# Editing a minibinder against a DUF6984 family protein

The starting design is a 77-residue helical minibinder that sits against strands and loops of its target, a DUF6984 family protein from Flavobacteriaceae. All structures and binding outcomes here are computational estimates, and none has been measured.

Target sequence: MEAKRDLKIEEYQLLENMLKELKEYDFNLNELKVVDMLDGGMGSLYIVNALKTREERKMNKAIIEKQFYDVDDVPISVSINIDTDGNLFELDIWRVDFNPIINFPKYP

Starting design: NSLIEVILEAMDRMKDPNFKRDFIRAAKEHPKPMFEFLERILKGKEDKEKEKEELSREYGIPLEFLEALIEVVEERQ

Predicted structure:
Amino acid sequence: MEAKRDLKIEEYQLLENMLKELKEYDFNLNELKVVDMLDGGMGSLYIVNALKTREERKMNKAIIEKQFYDVDDVPISVSINIDTDGNLFELDIWRVDFNPIINFPKYP
Amino acid sequence: NSLIEVILEAMDRMKDPNFKRDFIRAAKEHPKPMFEFLERILKGKEDKEKEKEELSREYGIPLEFLEALIEVVEERQ
């Protein structure tokens, strides 16, 4: 089981910039803990919740979804998901050919 | 037209975001079976209906996504 850790700078920036586009959500990203998802090198993150374990939580929906491009022009889809309690649940990153990402997506 | 374009177009047809997430999760765990299926249907081989059901059952890929893949491929032929 992967250990929980703090967000990296690039992860924080991606989350922050995408969430700024949403007016109906106001999440505090400070001191978030995450766990690397073992997803073939795509960089997806599980976002830890203080009150519930991962097994107790259920996905609700992606609240924002954006397409980026890796350095070789292969699309990367990025979704921010919330759980059924409305809390941040996952940063889901998917390079569409299912190879590992080359560069972590940067919000322009 | 690349396999990537077929996948992206099939994803655009999916209305339920849970099907998209379920597909992505299943394909990350078992990428080869999905790509082999795409290669076969692009070449016009085998029984697509039986194969999609086996793929869905065996690897958890949503049937709705596999049906969308078939539709996209058939429209391009």

In helix 1, Ile4 and Leu8 rest on the target's Val96, while Ile7 and Met11 meet target Trp94. Helix 2 places Ile24 and Lys28 against the same tryptophan, and its lysines and arginines pair with target Asp39, Glu65, Glu90 and Asp92. Helix 3 reaches target Phe98 through Met34 and Phe35.

Each round edits the incumbent, the best design so far. Edits always refer to the binder.

## Round 1: Phe35Met

Problem: True or false: Phe35Met is predicted to outperform the incumbent in binding.

Solution: True, and it is carried forward. Phe35, in helix 3, lies against target Asp97 and Phe98, whereas methionine makes no lasting contact. Binder Arg25 loses both an unfavorable approach to target Arg54 and a salt bridge to Glu90. These contacts do not clearly explain the gain.

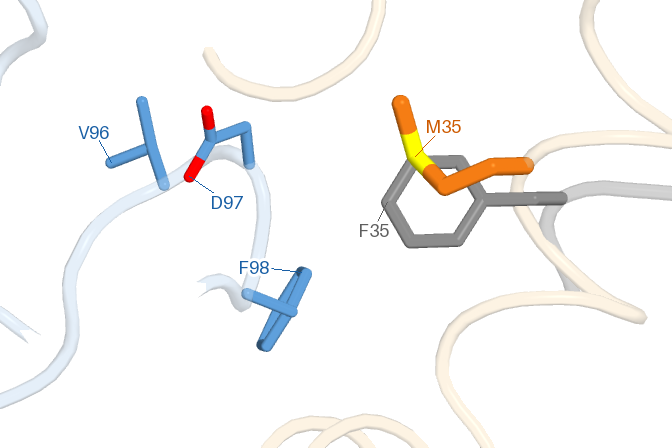
Phe35Met beside target Val96, Asp97 and Phe98, with the old side chain gray, the new one orange and target residues blue. Here and below, any dashes link polar atoms that lie close in one sampled model; the text counts only contacts that most of the models share.

## Round 2: Ala27Ser + Lys28Arg

Problem: Is predicted binding preserved with Ala27Ser + Lys28Arg?

Solution: No, it is reduced, and both edits are dropped. In helix 2, Ala27 touches target Phe98, and Lys28 bridges to Asp39 and Asp92 while hydrogen-bonding to Ser44 and the Ile93 backbone. The variant cannot be placed reliably on the target. Arginine's broader tip may fit poorly, but serine could also be responsible.

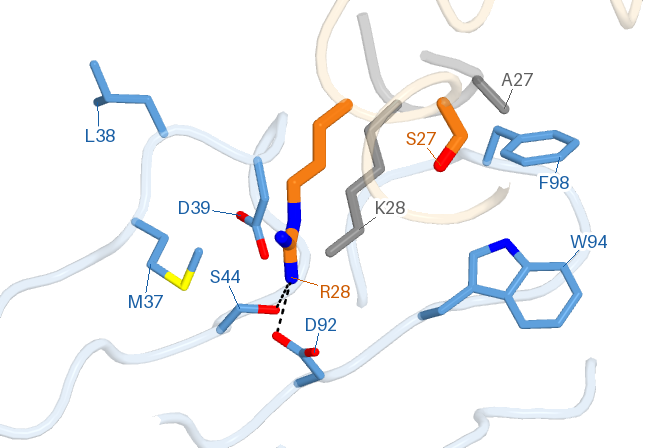
Ala27Ser + Lys28Arg near target Asp39, Ser44, Asp92, Trp94 and Phe98.

## Round 3: Ile4Pro

Problem: Characterise the predicted outcome of Ile4Pro.

Solution: Binding is about unchanged, so Ile4 stays. Proline gives up target Val74 but keeps Pro75 and Val96, which binder Leu8 and Ile7 respectively now also touch. Those neighbours may compensate, and a helix tolerates proline best near its start.

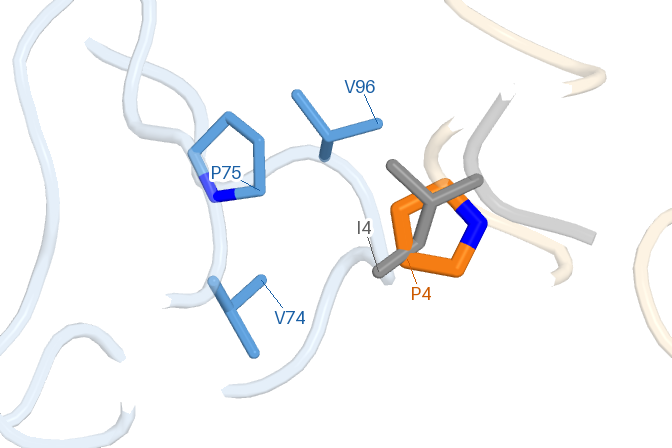
Ile4Pro beside target Val74, Pro75 and Val96.

## Round 4: Met11Tyr

Problem: What happens to predicted affinity with Met11Tyr?

Solution: It rises sharply, and Tyr11 joins the incumbent. Methionine in this helix 1 position touches only target Trp94. Tyrosine keeps that contact, lies against Glu65 and hydrogen-bonds to it. A ring tipped with a hydroxyl seems well suited to a spot where aromatic and acidic surfaces meet.

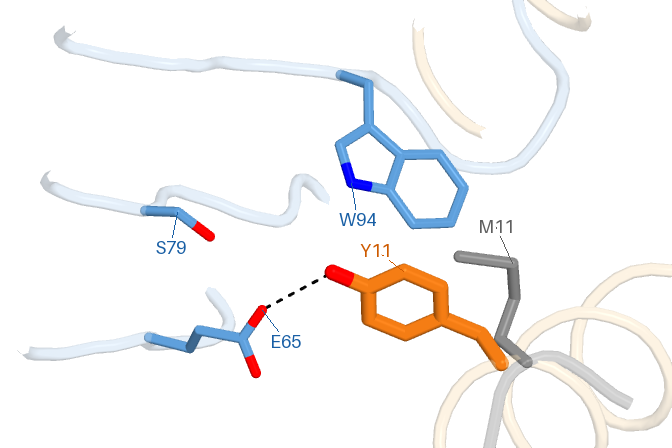
Met11Tyr among target Glu65, Ser79 and Trp94.

## Round 5: Leu8Phe + Arg21Ala

Problem: Is Leu8Phe + Arg21Ala expected to strengthen or weaken the complex?

Solution: It weakens the modelled complex greatly and is discarded. Phe8 keeps leucine's contacts with target Pro75 and Val96 and adds Gln67. Ala21, in helix 2, loses arginine's salt bridge to target Glu90 and only grazes Met59. The lost charge pair is a plausible cause, though the larger ring may contribute.

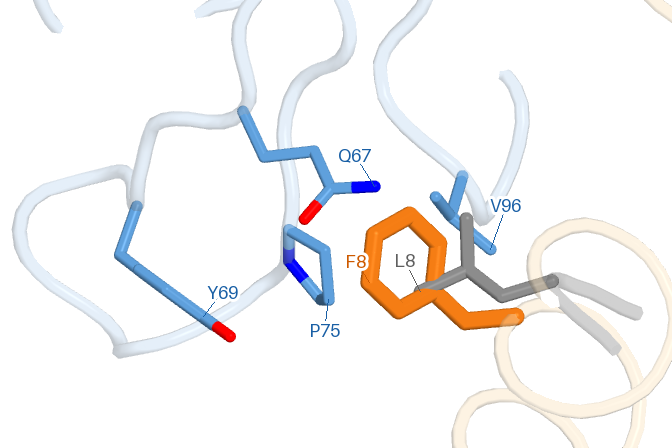
Leu8Phe near target Gln67, Tyr69, Pro75 and Val96.

## Round 6: Ile24Lys

Problem: True or false: Ile24Lys would beat the incumbent in predicted binding.

Solution: True, and Lys24 is kept. Isoleucine presses against target Trp94 and Asp92 without answering the acid's charge. Lysine retains both contacts, forms a salt bridge with Asp92 and hydrogen-bonds to Ser79. This apparently outweighs binder Arg25 losing its bridges to target Glu90 and Asp92.

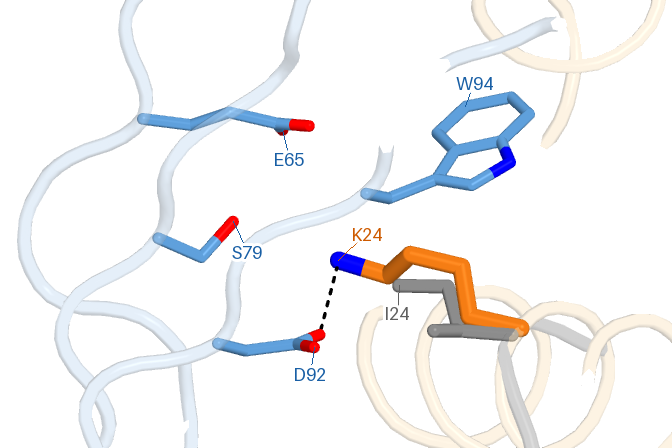
Ile24Lys among target Glu65, Ser79, Asp92 and Trp94.

## Round 7: Leu3Ala + Ala27Thr

Problem: Is predicted binding preserved with Leu3Ala + Ala27Thr?

Solution: It is preserved and improved, so both edits go forward. Position 3 makes no persistent target contact before or after. Thr27 keeps alanine's contact with target Phe98 and adds a hydrogen bond to Trp94. That makes threonine the likelier contributor, although neither edit is tested alone.

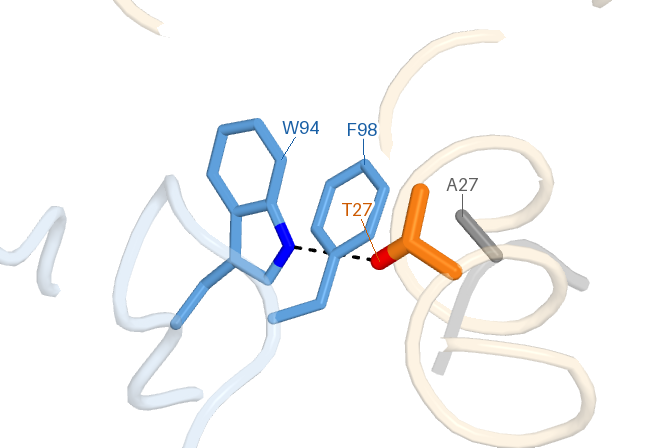
Ala27Thr beside target Trp94 and Phe98.

## Round 8: Ile4Arg

Problem: Characterise the expected outcome of Ile4Arg.

Solution: Predicted binding is impaired, and Ile4 remains. Arginine holds on to target Val74 and Val96 but loses Pro75 and Asp97, and gains no salt bridge. This largely nonpolar patch probably prefers a compact, uncharged residue such as isoleucine or proline.

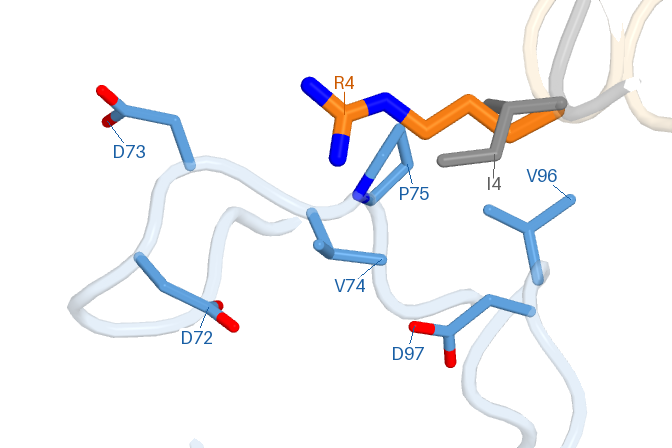
Ile4Arg near target Val74, Pro75, Val96 and Asp97.

## Round 9: Lys28Met + Met35Gln

Problem: How does predicted affinity respond to Lys28Met + Met35Gln?

Solution: It falls steeply, and the incumbent stands. Met28 still nestles against target Asp39, Met42 and Trp94, but all of lysine's salt bridges and hydrogen bonds vanish. Gln35 trades methionine's packing, by now on target Asp97 and Phe98, for a hydrogen bond to the Asp97 backbone. Either loss could be costly.

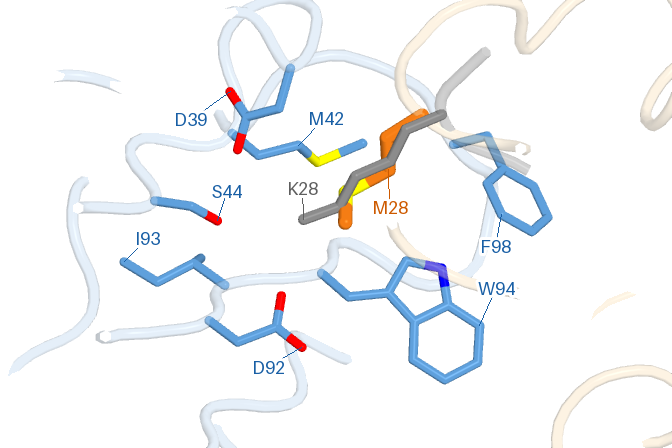
Lys28Met among target Asp39, Met42, Ser44, Asp92 and Trp94.

## Round 10: Met35Lys

Problem: Does Met35Lys strengthen or weaken the modelled complex?

Solution: It weakens the prediction markedly, so Met35 stays. Lysine touches target Phe98 and hydrogen-bonds to Asn99, but leaves Asp97 without forming a salt bridge. A new hydrogen bond apparently cannot repay placing a charge beside this aromatic ring.

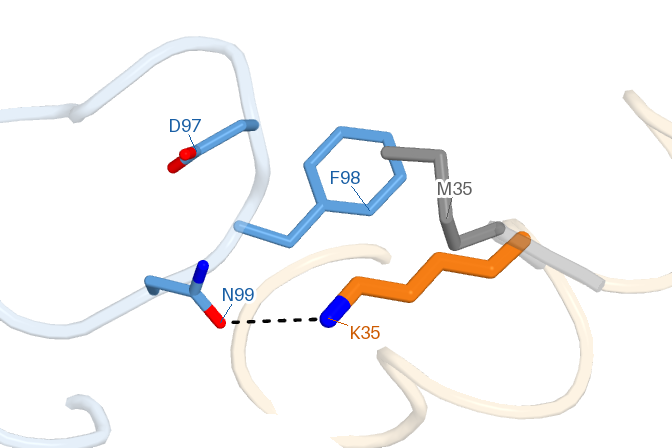
Met35Lys beside target Asp97, Phe98 and Asn99.

## Round 11: Ile4Met + Leu8Glu

Problem: True or false: Ile4Met + Leu8Glu is expected to bind better than the incumbent.

Solution: False, it is predicted to do far worse and is dropped. Met4 loses target Pro75, while Glu8 loses Val96 and hydrogen-bonds to Gln67. Both edits thin helix 1's nonpolar contact, and glutamate adds charge beside it, but their shares cannot be separated.

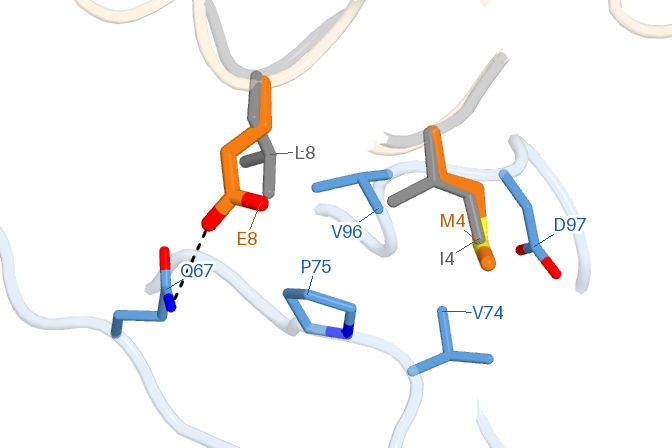
Ile4Met + Leu8Glu near target Gln67, Val74, Pro75 and Val96.

## Round 12: Lys20Ala

Problem: Is predicted binding preserved with Lys20Ala?

Solution: Yes, essentially, and the incumbent keeps Lys20. Alanine removes a salt bridge from helix 2 to target Glu65 and offers no replacement. The bridge seems dispensable, perhaps because binder Tyr11 also engages that glutamate.

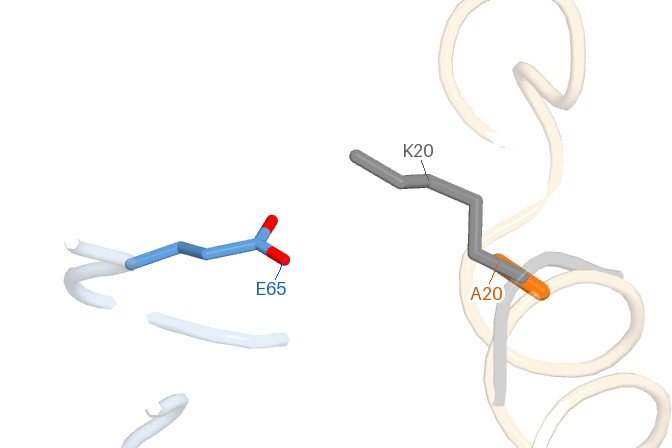
Lys20Ala beside target Glu65.

## Round 13: Tyr11Arg + Lys24Arg

Problem: Characterise the predicted outcome of Tyr11Arg + Lys24Arg.

Solution: Modelled binding is severely impaired, and neither edit is kept. Arg11 stays on target Trp94 but abandons Glu65 for Gln67. Arg24 keeps the bridge to target Asp92 and swaps its hydrogen bond from Ser79 to the Ile93 backbone. The binder shifts, and its Arg21 loses the bridge to target Glu90, suggesting that one or both arginines disturb the overall fit.

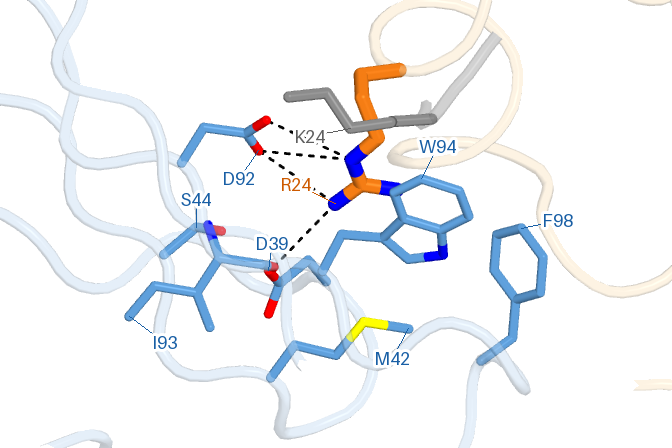
Lys24Arg near target Asp92, Ile93 and Trp94.

## Round 14: Asn18Phe

Problem: What happens to expected affinity with Asn18Phe?

Solution: The prediction holds steady, so Asn18 stays. Either side chain rests on target Met59, so extra nonpolar bulk early in helix 2 seems to add little. Binder Lys24 loses its hydrogen bond to target Ser79, with no evident net cost.

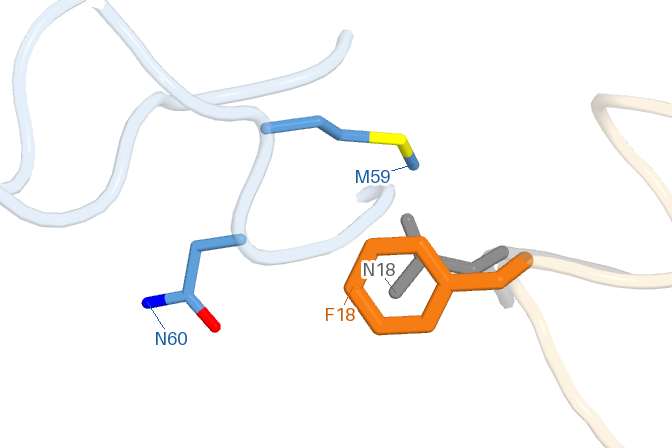
Asn18Phe beside target Met59 and Asn60.

## Round 15: Phe23Leu

Problem: Is Phe23Leu predicted to strengthen or weaken the complex?

Solution: It weakens the modelled complex and is dropped. Leucine, like phenylalanine, touches target Trp94 from helix 2, but binder Ile7 slips off that tryptophan and Pro17 leaves target Lys61. The larger ring may support the neighbouring packing better.

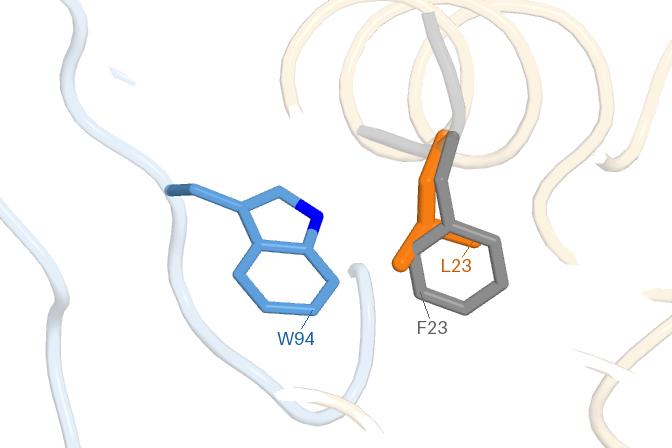
Phe23Leu beside target Trp94.

## Round 16: Phe23Asn

Problem: True or false: Phe23Asn would outperform the incumbent in predicted binding.

Solution: False, it falls far short, and Phe23 remains. Asparagine loses steady contact with the target, including Trp94, and binder Met35 leaves target Asp97. The order phenylalanine, leucine, asparagine suggests that both size and nonpolar character matter.

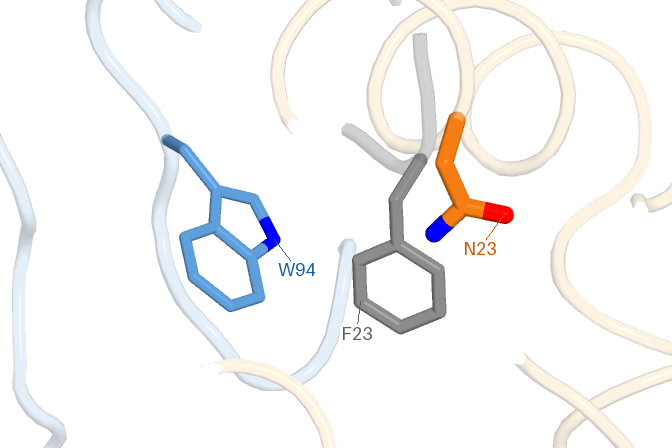
Phe23Asn beside target Trp94.

## Round 17: Lys24Leu + Met35Phe

Problem: Is predicted binding preserved with Lys24Leu + Met35Phe?

Solution: No, it is reduced, and the incumbent stands. Leu24 keeps target Trp94 but cannot bond to Asp92 or Ser79. Phe35 touches target Asp97 and Phe98 just as methionine does. Each edit undoes an earlier gain, so both may contribute.

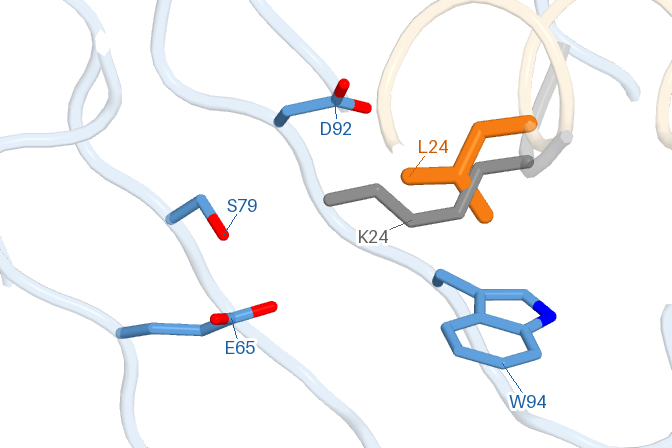
Lys24Leu among target Glu65, Ser79, Asp92 and Trp94.

## Round 18: Arg21Ala

Problem: Characterise the expected outcome of Arg21Ala.

Solution: Predicted binding is impaired, so Arg21 stays. Alanine still reaches target Met59 but loses the Glu90 salt bridge, and binder Thr27 loses its hydrogen bond to target Trp94. Tested alone, this edit supports the idea that removing arginine accounts for part of the decline in round 5.

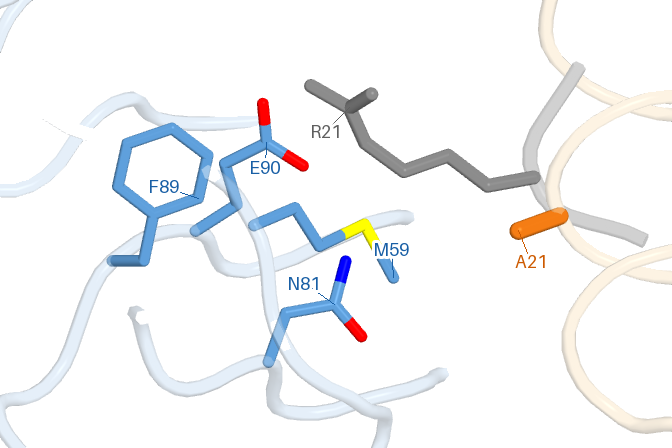
Arg21Ala near target Met59, Asn81, Phe89 and Glu90.

## The final design

The best design carries Leu3Ala + Met11Tyr + Ile24Lys + Ala27Thr + Phe35Met. It is predicted to bind far better than the start, with a confidently modelled interface.

Final sequence: NSAIEVILEAYDRMKDPNFKRDFKRATKEHPKPMMEFLERILKGKEDKEKEKEELSREYGIPLEFLEALIEVVEERQ

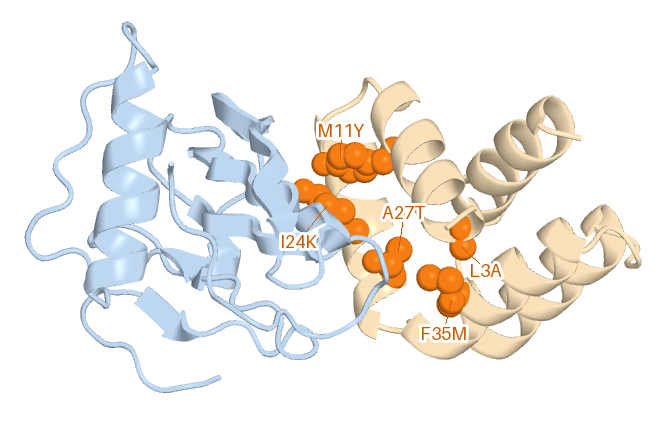
The whole final complex, with the target pale blue, the binder pale orange and side chains that differ from the start as orange spheres.

## What this target wants

The predictions favor a binder that surrounds target Trp94 with nonpolar surface while answering the nearby acids. Binder Tyr11 and Lys24 each do both, reaching target Glu65 and Asp92 respectively, and Phe23 supplies aromatic bulk. Arg21 is favored opposite target Glu90. Lys28, spanning target Asp39 and Asp92, and Thr27, hydrogen-bonding to Trp94, also look valuable, although they change only in paired edits.

Toward the edges, the predictions favor compact nonpolar residues at binder positions 4 and 8, against target Pro75 and Val96, and methionine at 35, beside target Phe98. Binder positions 18 and 20 tolerate the edits tried.

The changes to avoid are charge at positions 4 or 35, smaller or polar residues at 23, and loss of the arginine at 21. Paired edits also caution against glutamate at 8 and against treating arginine as a substitute for lysine at 24 or 28.